The target is a GCN5-related N-acetyltransferase from Sphaerobacter, and the sequence shown may be only one of its domains.

Target sequence: MAGIEVRRAGRGDIADVVRLRWEMCVEQGVADADDQEGYDRYAAALHDFLERWIDDVQCRVFVAVDEGSGKRVAMAALWLWPVLPWPGGLAQWQGHVTSVYTIPGYRRRGIARRLMGAVRDAAAAHGATRLVLETTPMSAPLYQDLGFVASRIVELRLDSAEDRD

Starting binder sequence: MKLTFEEYVDLYLENADKGKIPLNPHKKFKDKLPEYEFTEEEKKKIFHKNYFGDDENVSEEEFEKNYKIFLEATREEYELYLKELEQ

Predicted starting complex, target first:
């Protein structure tokens, strides 16, 4: 992992986070690589979102940076929200991890693991005692190795089912 | 048309080999058939490339552990695919 820096993203990283998210979406088949108008619309919306949230205490975006080139090559996003505490344990936070993505040329260098380490440390420092995320078959081995286990979380869609195809 | 589990794995890995794994494979694969029937060796090579990249020093033990987890997770996706067909 020499030559890779993992750190919290700031306002100067917003453009790169937008591009990484788009690349992830293209890989996932929810965006087309050749759709410049779609990219421009998405980038403007996500840029405005990140301008409002990237410095917020509940939003922690992390980037991995190639120190030789300055290129941002991976990201992970952490969202923290309050939860009602339990008797015998007064934890009031949990986190949701999304947008874990590494560009293809930088995979298998332990970058995702380092990003998740930063995510875990930030969540723990904020007082969160639980992290949740969604896996895919290809990502399942990584998260199982990191100690994630299945839970009884269920979902109710409040939008059209067609919006998620 | 109803994919077998082996056909579902073939289709998933075909998409992975192209760098195009869909967000919800169980919905996207409803009317699809794989173009290839991969041998077990080919399936493992595609998984290796996607999960381990160019790392040639992966032990057999580490590879088989992660490959087994991948197959187990793919079976869970396959069960969602079967439910999708019933709708």
């Amino acid at each position: 992992m020499a030559g890779i820096e993992v750190r919290r993203a700031g306002r100067g990283d917003i453009a790169d986070v937008v591009r990484l998210r788009w690349e992830m979406c293209v890989e996932q088949g929810v965006a087309d690589a050749d759709d410049q108008e779609g990219y421009d619309r998405y980038a403007a919306a996500l840029h405005d979102f990140l301008e409002r949230w990237i410095d917020d205490v509940q939003c922690r975006v992390f980037v991995a940076v190639d120190e030789g080139s300055g290129k941002r090559v991976a990201m992970a996003a952490l969202w923290l929200w309050p939860v009602l505490p339990w008797p015998g344990g007064l934890a009031q936070w949990q986190g949701h991890v999304t947008s874990v993505y590494t560009i293809p040329g930088y995979r298998r260098r332990g970058i995702a693991r380092r990003l998740m380490g930063a995510v875990r440390d930030a969540a723990a420092a904020h007082g969160a005692t639980r992290l949740v995320l969604e896996t895919t078959p290809m990502s399942a081995p990584l998260y199982q190795d990191l100690g994630f286990v299945a839970s009884r979380i269920v979902e109710l869609r409040l939008d059209s089912a067609e919006d998620r195809d | 048309m109803k994919l077998t589990f082996e056909e579902y794995v073939d289709l998933y890995l075909e998409n992975a080999d192209k760098g195009k794994i869909p967000l919800n494979p169980h919905k996207k694969f409803k009317d699809k058939l794989p173009e290839y029937e991969f041998t077990e060796e080919e399936k493992k090579k595609i998984f290796h490339k996607n999960y381990f990249g160019d790392d040639e020093n992966v032990s057999e033990e580490e590879f088989e552990k992660n490959y087994k987890i991948f197959l187990e997770a793919t079976r869970e996706e396959y069960e969602l695919y079967l439910k999708e067909l019933e709708q």

All structures and binding effects below are computed, not measured.

### Variant 1: G53→W / F70→W

Problem. In the starting design, binder residue G53 sits in a loop and makes only slight contact with the target's R108. F70, in helix 4, rests against the target's P137 and M138. Does G53→W / F70→W make the binder bind the target better?

Solution. No, it is predicted to bind far worse, so the starting design remains the best design so far. The model finds no reliable placement for the variant on the target, so there are no new contacts to read. Tryptophan is much larger than glycine and bulkier than phenylalanine, so crowding is a possible cause, at either site or both.

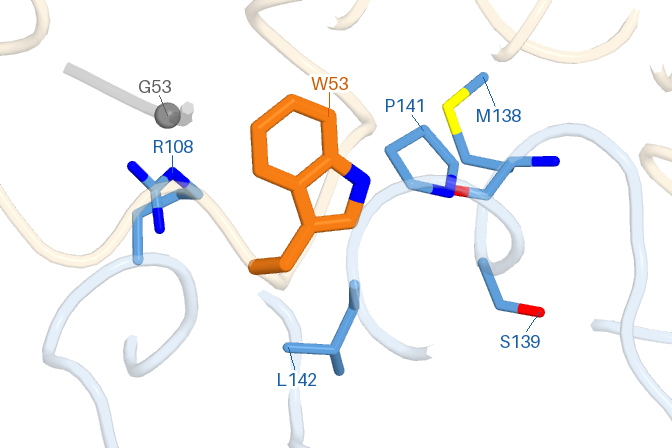
Close-up of G53→W, with the variant laid onto the earlier design's pose: old side chain gray, new one orange, and target residues R108, M138, S139, P141 and L142 blue. The close-ups each come from a single predicted structure, whose polar contacts are dashed; a bond that most other predictions lack is treated as absent in the text.

### Variant 2: L23→I / I69→F / F70→L

Problem. L23, in a binder loop, pairs backbone to backbone with the target's Q28 and touches Q28 and V30. I69, in helix 4, lies against A140, P141 and Q144 of the target, next to F70 on P137 and M138. Would L23→I / I69→F / F70→L hurt how this binder sticks to the target?

Solution. Yes, it is predicted to hurt badly, and the starting design stays in place. Again the modelled complex has no dependable arrangement. All three replacements are still hydrophobic, so loss of greasy character is not the answer. Altered size and shape may be, but the three mutations cannot be separated.

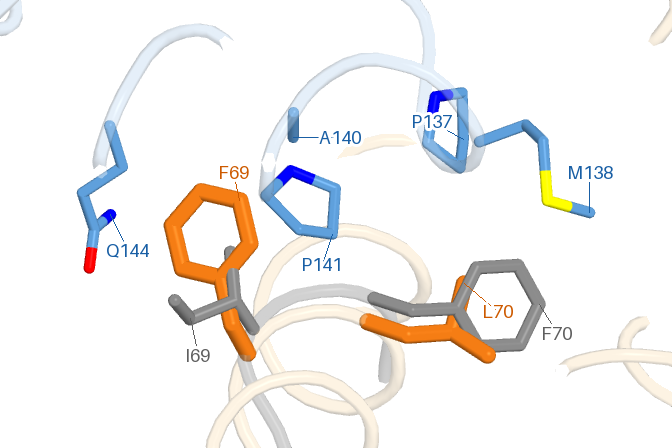
Close-up of I69→F and F70→L, laid onto the earlier design's pose, with target residues P137, M138, A140, P141 and Q144.

### Variant 3: L23→K / K27→R

Problem. L23 has the contacts just described. K27, in helix 2, sits near the target's R157, a residue of the same charge. Can L23→K / K27→R be regarded as beneficial for engagement of the target?

Solution. Yes, it is predicted to be clearly beneficial, and both mutations are carried forward. K23 now touches the target's Q28 and D165, while R27 forms a salt bridge with E155 and lies along R157, though that like charge is still close. Elsewhere, K20 gains a hydrogen bond to the backbone of V26. A likely reason is that positive side chains suit the acidic residues here; the share owed to each mutation is unknown.

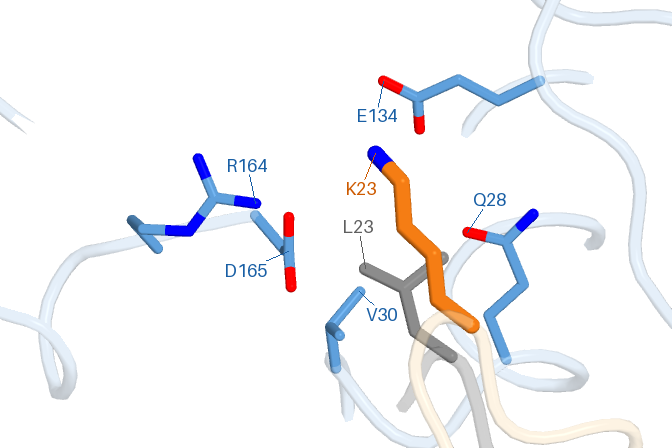
Close-up of L23→K, with target residues Q28, V30, E134, R164 and D165.

### Variant 4: Y12→I / K23→Q / Y51→F

Problem. Y12, in helix 1, rests on the target's P137 and M138, and its side chain hydrogen-bonds to the backbone of M138. K23 touches Q28 and D165. Y51, in helix 3, covers P141 and L142 and hydrogen-bonds to the backbone of L142. Does Y12→I / K23→Q / Y51→F make the binder bind the target better?

Solution. No, it is predicted to bind worse, and the best design so far is unchanged. Q23 finds hydrogen bonds to Q28 and to the backbone of E134 and T135, and F51 keeps its packing but loses its hydrogen bond. I12 has no lasting contact at all. Isoleucine lacks tyrosine's ring and hydroxyl, which probably contributes to the loss.

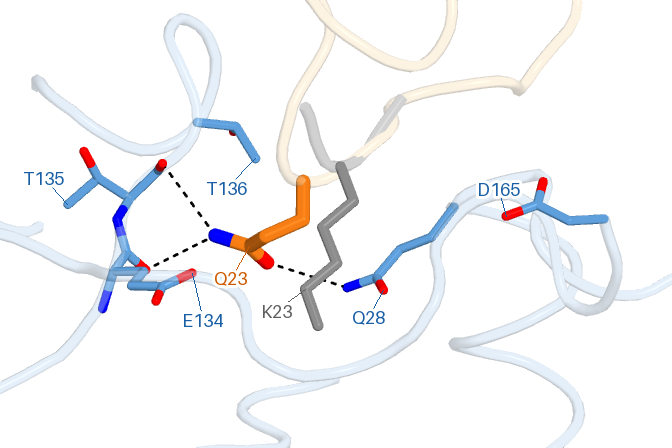
Close-up of K23→Q, with target residues Q28, E134, T135, T136 and D165.

### Variant 5: Y51→I / F70→M

Problem. Y51 covers P141 and L142 and bonds to the backbone of L142; F70 sits on P137 and M138. Would Y51→I / F70→M hurt how this binder sticks to the target?

Solution. Yes, a large loss is predicted, and neither mutation is kept. I51 touches M138 instead of P141 and L142, and M70 reaches only P137. Farther away, K20 loses its hydrogen bond to V26, and I21 its backbone pairing with E27. Replacing two aromatic rings with aliphatic chains may weaken the grip, though which one matters more is open.

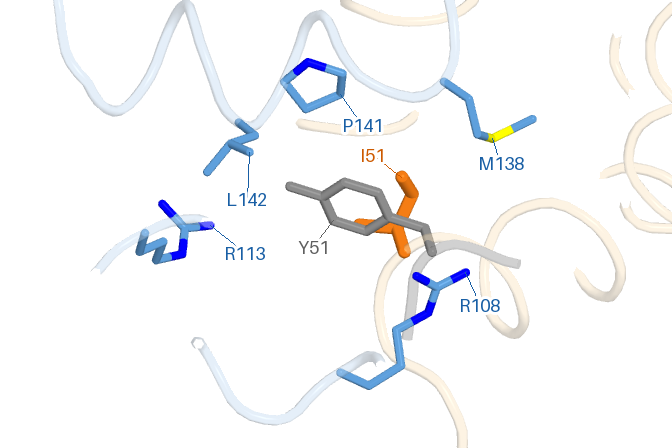
Close-up of Y51→I, with target residues R108, R113, M138, P141 and L142.

### Variant 6: R27→H / N50→S

Problem. R27 holds its salt bridge with the target's E155 and lies against R157. N50, in helix 3, touches M138. Can R27→H / N50→S be regarded as beneficial for engagement of the target?

Solution. No, it is predicted to be detrimental, and R27 and N50 stay. S50 still meets M138, but H27 shifts to R164 and no longer pairs with E155. Histidine is shorter than arginine and often uncharged, so the lost salt bridge is a plausible cause.

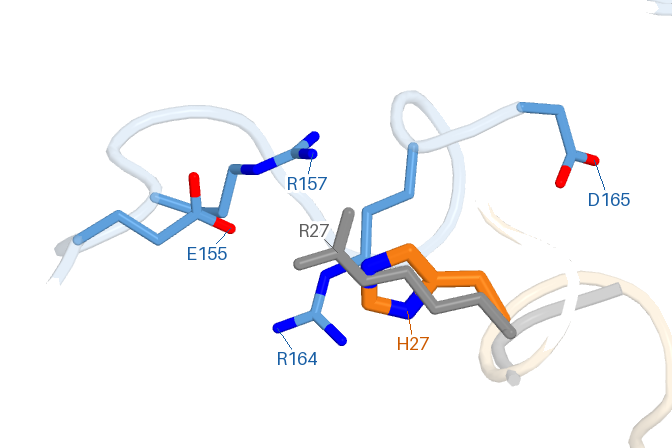
Close-up of R27→H, with target residues E155, R157, R164 and D165.

### Variant 7: Y12→M / D55→Q / I69→H

Problem. Y12 rests on P137 and M138 and bonds to the backbone of M138. D55, in a loop, has no lasting contact with the target. I69 lies against A140, P141 and Q144. Does Y12→M / D55→Q / I69→H make the binder bind the target better?

Solution. No, it is expected to bind far worse, and the best design so far stands. The model cannot place this variant with any confidence. One candidate cause is H69, a polar ring where an aliphatic side chain had met A140 and P141, but Y12 changes at the same time.

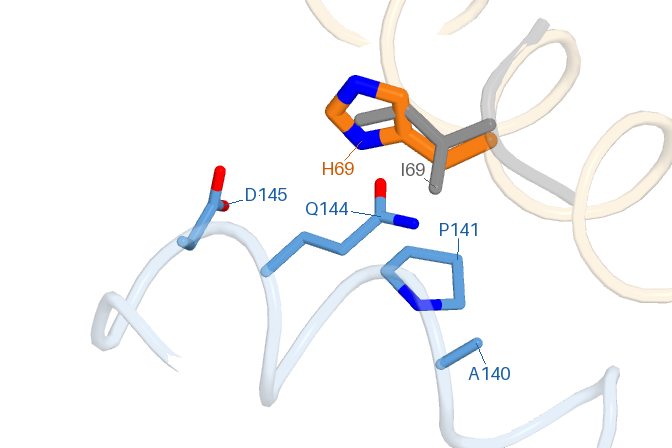
Close-up of I69→H, with target residues A140, P141, Q144 and D145.

### Variant 8: K23→E / F47→L

Problem. K23 touches the target's Q28 and D165. F47, in helix 3, sits on M138. Would K23→E / F47→L hurt how this binder sticks to the target?

Solution. Yes, it is predicted to hurt severely, and K23 and F47 remain. No trustworthy complex emerges. E23 would bring a negative charge near acidic D165, so repulsion is a reasonable suspicion, with F47→L as a possible accomplice.

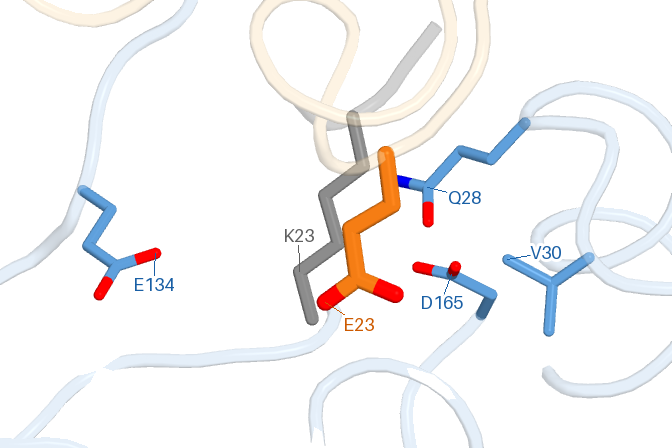
Close-up of K23→E, with target residues Q28, V30, E134 and D165.

### Variant 9: N24→D / Y51→F

Problem. N24, in a loop, has no lasting contact with the target. Y51 covers P141 and L142 and bonds to the backbone of L142. Can N24→D / Y51→F be regarded as beneficial for engagement of the target?

Solution. No, it is predicted to be inconsequential, and the best design so far keeps N24 and Y51. F51 still covers P141 and L142 without the hydrogen bond, and D24 just grazes R164. Elsewhere, K28 bonds to the backbone of G29, and D55 forms a salt bridge with R108. Perhaps the retained ring does most of the work at position 51, or perhaps the new contacts offset the lost bond.

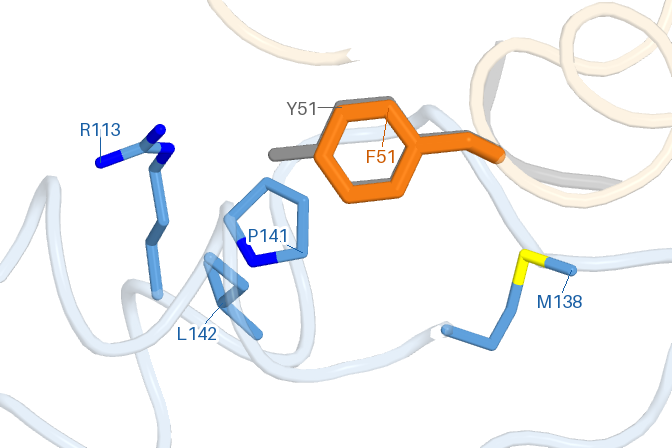
Close-up of Y51→F, with target residues R113, M138, P141 and L142.

### Variant 10: Y12→F / F47→L / N50→Y

Problem. Y12 rests on P137 and M138 and bonds to the backbone of M138, while F47 and N50 both touch M138. Does Y12→F / F47→L / N50→Y make the binder bind the target better?

Solution. No, much weaker binding is predicted, and all three mutations are dropped. F12 and L47 keep their packing, and Y50 adds R107. Y51 moves its hydrogen bond from the backbone of L142 to that of M138, and I21 loses T136. F12 has no hydroxyl to bond with M138, but the contacts do not fully explain so large a drop.

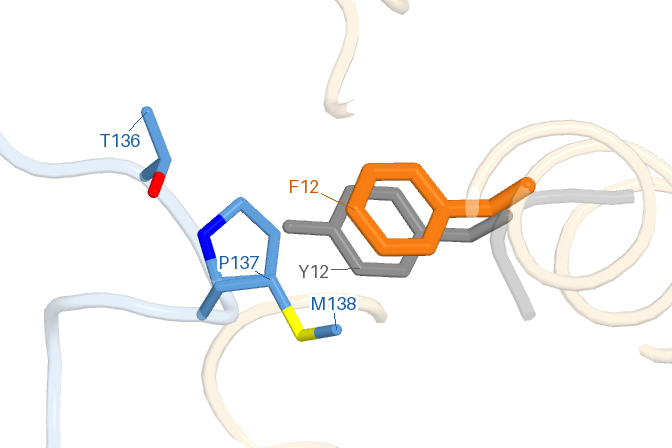
Close-up of Y12→F, with target residues T136, P137 and M138.

### Variant 11: I21→V / R27→Y

Problem. I21, in a loop, pairs backbone to backbone with the target's E27 and packs against E27, T136 and M138. R27 bridges to E155 and lies against R157. Would I21→V / R27→Y hurt how this binder sticks to the target?

Solution. Yes, it is predicted to hurt, and I21 and R27 stay. V21 only brushes E27 and Q28, and Y27 has no lasting contact. Valine is smaller than isoleucine and tyrosine has no positive charge for E155; either change could contribute.

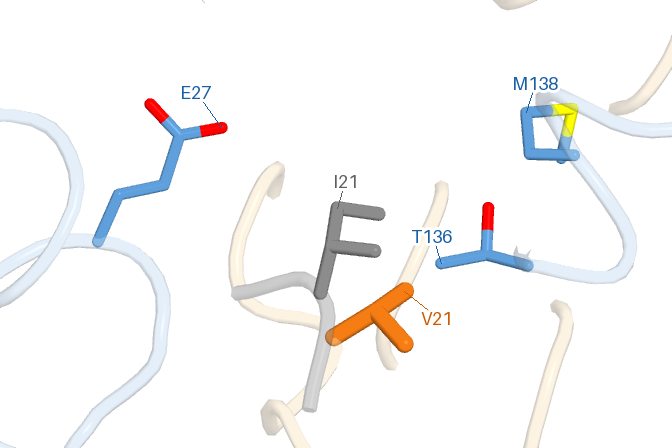
Close-up of I21→V, with target residues E27, T136 and M138.

### Variant 12: R27→Y / Y51→M

Problem. R27 has the same salt bridge with E155, and Y51 the same contacts with P141 and L142. Can R27→Y / Y51→M be regarded as beneficial for engagement of the target?

Solution. No, it is predicted to be strongly detrimental, and the best design so far holds. Y27 makes only faint contact with E155, R157 and R164, while M51 keeps P141 but loses L142 and the hydrogen bond. The likely reason is that both replacements give up polar or charged partners without finding new ones.

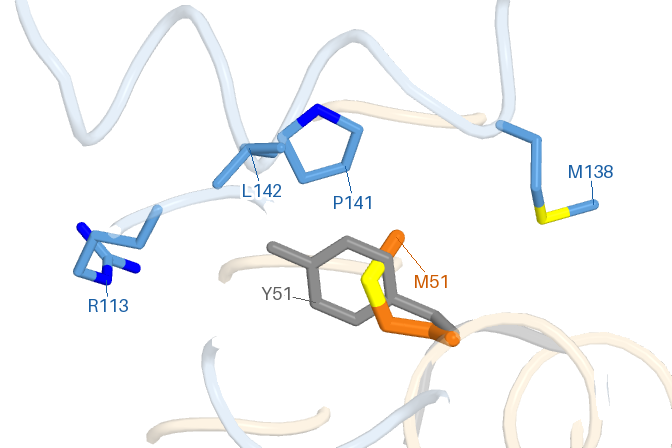
Close-up of Y51→M, with target residues R113, M138, P141 and L142.

### Variant 13: K28→F / D31→G / E77→S

Problem. K28, in helix 2, lightly touches the target's G29 and V30. D31, in a loop, has no lasting contact, and E77, in helix 4, packs against P137. Does K28→F / D31→G / E77→S make the binder bind the target better?

Solution. Yes, a clear gain is predicted, and all three mutations are carried forward. F28 settles against G29, G31 still touches nothing, and S77 only skims P137. The aromatic F28 may offer a better packing surface, but the contact changes are modest and the gain cannot be assigned to one mutation.

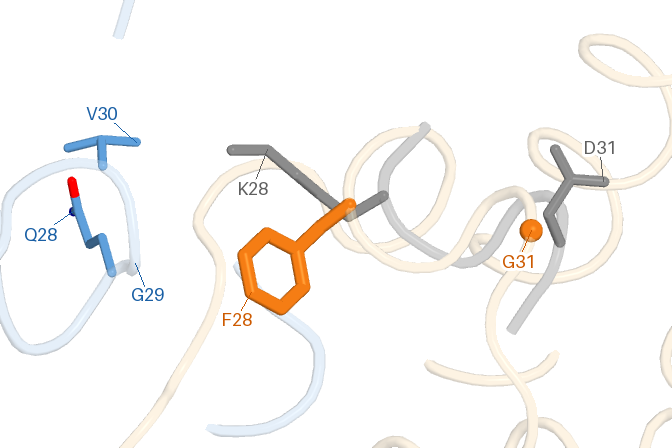
Close-up of K28→F and D31→G, with target residues Q28, G29 and V30.

### Variant 14: K23→L / K65→Y / A73→E

Problem. In the best design so far, K23 packs on the target's Q28 and forms a salt bridge with E134. K65, in helix 4, is loosely near D145, and A73, in the same helix, sits on P137. Would K23→L / K65→Y / A73→E hurt how this binder sticks to the target?

Solution. Yes, it is predicted to hurt greatly, and none of the three is kept. The modelled complex has no credible arrangement. L23 cannot pair with E134, which may matter, but the larger, charged E73 is an equally open suspect.

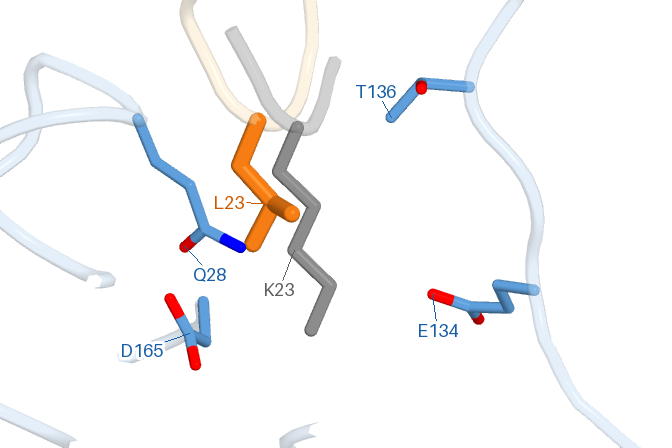
Close-up of K23→L, laid onto the earlier design's pose, with target residues Q28, E134, T136 and D165.

### Variant 15: K20→S / K23→R / N24→V

Problem. K20, in a loop, lightly touches the target's V26, E27 and G29. K23 packs on Q28 and bridges to E134, and N24 has no lasting contact. Can K20→S / K23→R / N24→V be regarded as beneficial for engagement of the target?

Solution. No, it is predicted to be highly detrimental, and the best design so far is retained. R23 keeps the salt bridge and the packing and even adds backbone pairing with Q28. S20 only grazes E27, and V24 touches nothing. The contacts do not account for so large a loss.

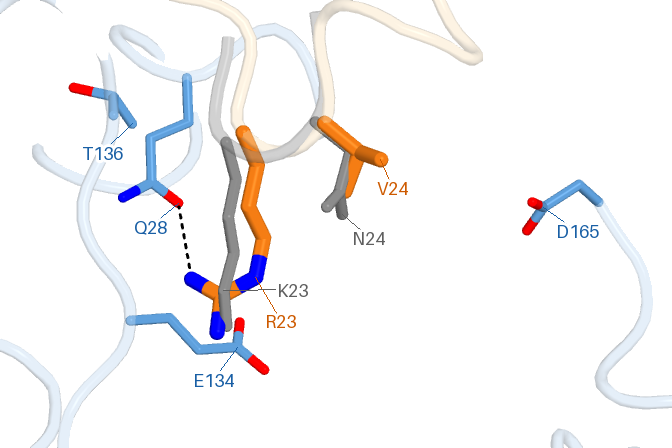
Close-up of K23→R and N24→V, with target residues Q28, E134, T136 and D165.

### The final design

The overall best is the design from variant 13, which carries L23→K, K27→R, K28→F, D31→G and E77→S. It is predicted to bind far better than the starting design.

Final binder sequence: MKLTFEEYVDLYLENADKGKIPKNPHRFFKGKLPEYEFTEEEKKKIFHKNYFGDDENVSEEEFEKNYKIFLEATRESYELYLKELEQ

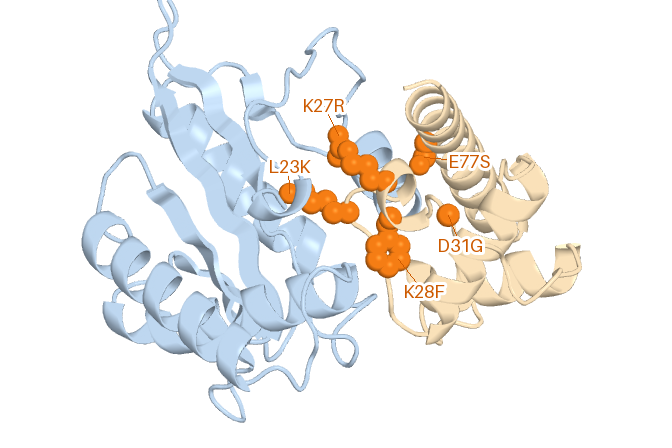
The whole final complex, target pale blue and binder pale orange, with the side chains that differ from the start as orange spheres.

### What this target wants from a binder

The predictions favor a hydrophobic face built around the target's P137, M138, A140, P141 and L142. Binder positions 12, 47, 51 and 70 favor aromatic side chains, with tyrosine at 12 also bonding to the backbone of M138. Position 51 seems to tolerate phenylalanine, but isoleucine and methionine there accompany large losses. Position 69 favors isoleucine, 21 favors isoleucine over valine, and 73 suits a small alanine.

Beside this face, the predictions favor positive charge near the target's acidic residues: lysine at 23, close to E134 and D165, and arginine at 27, paired with E155. Charge alone is not a guarantee, since arginine at 23 appears in a variant that fares far worse. Phenylalanine at 28, against G29, belongs to a favorable combination.

What to avoid, on these predictions, is a negative charge at 23, loss of the arginine at 27, and reshaping of positions 69 and 70. Because every variant combines mutations, these remain leanings rather than isolated effects.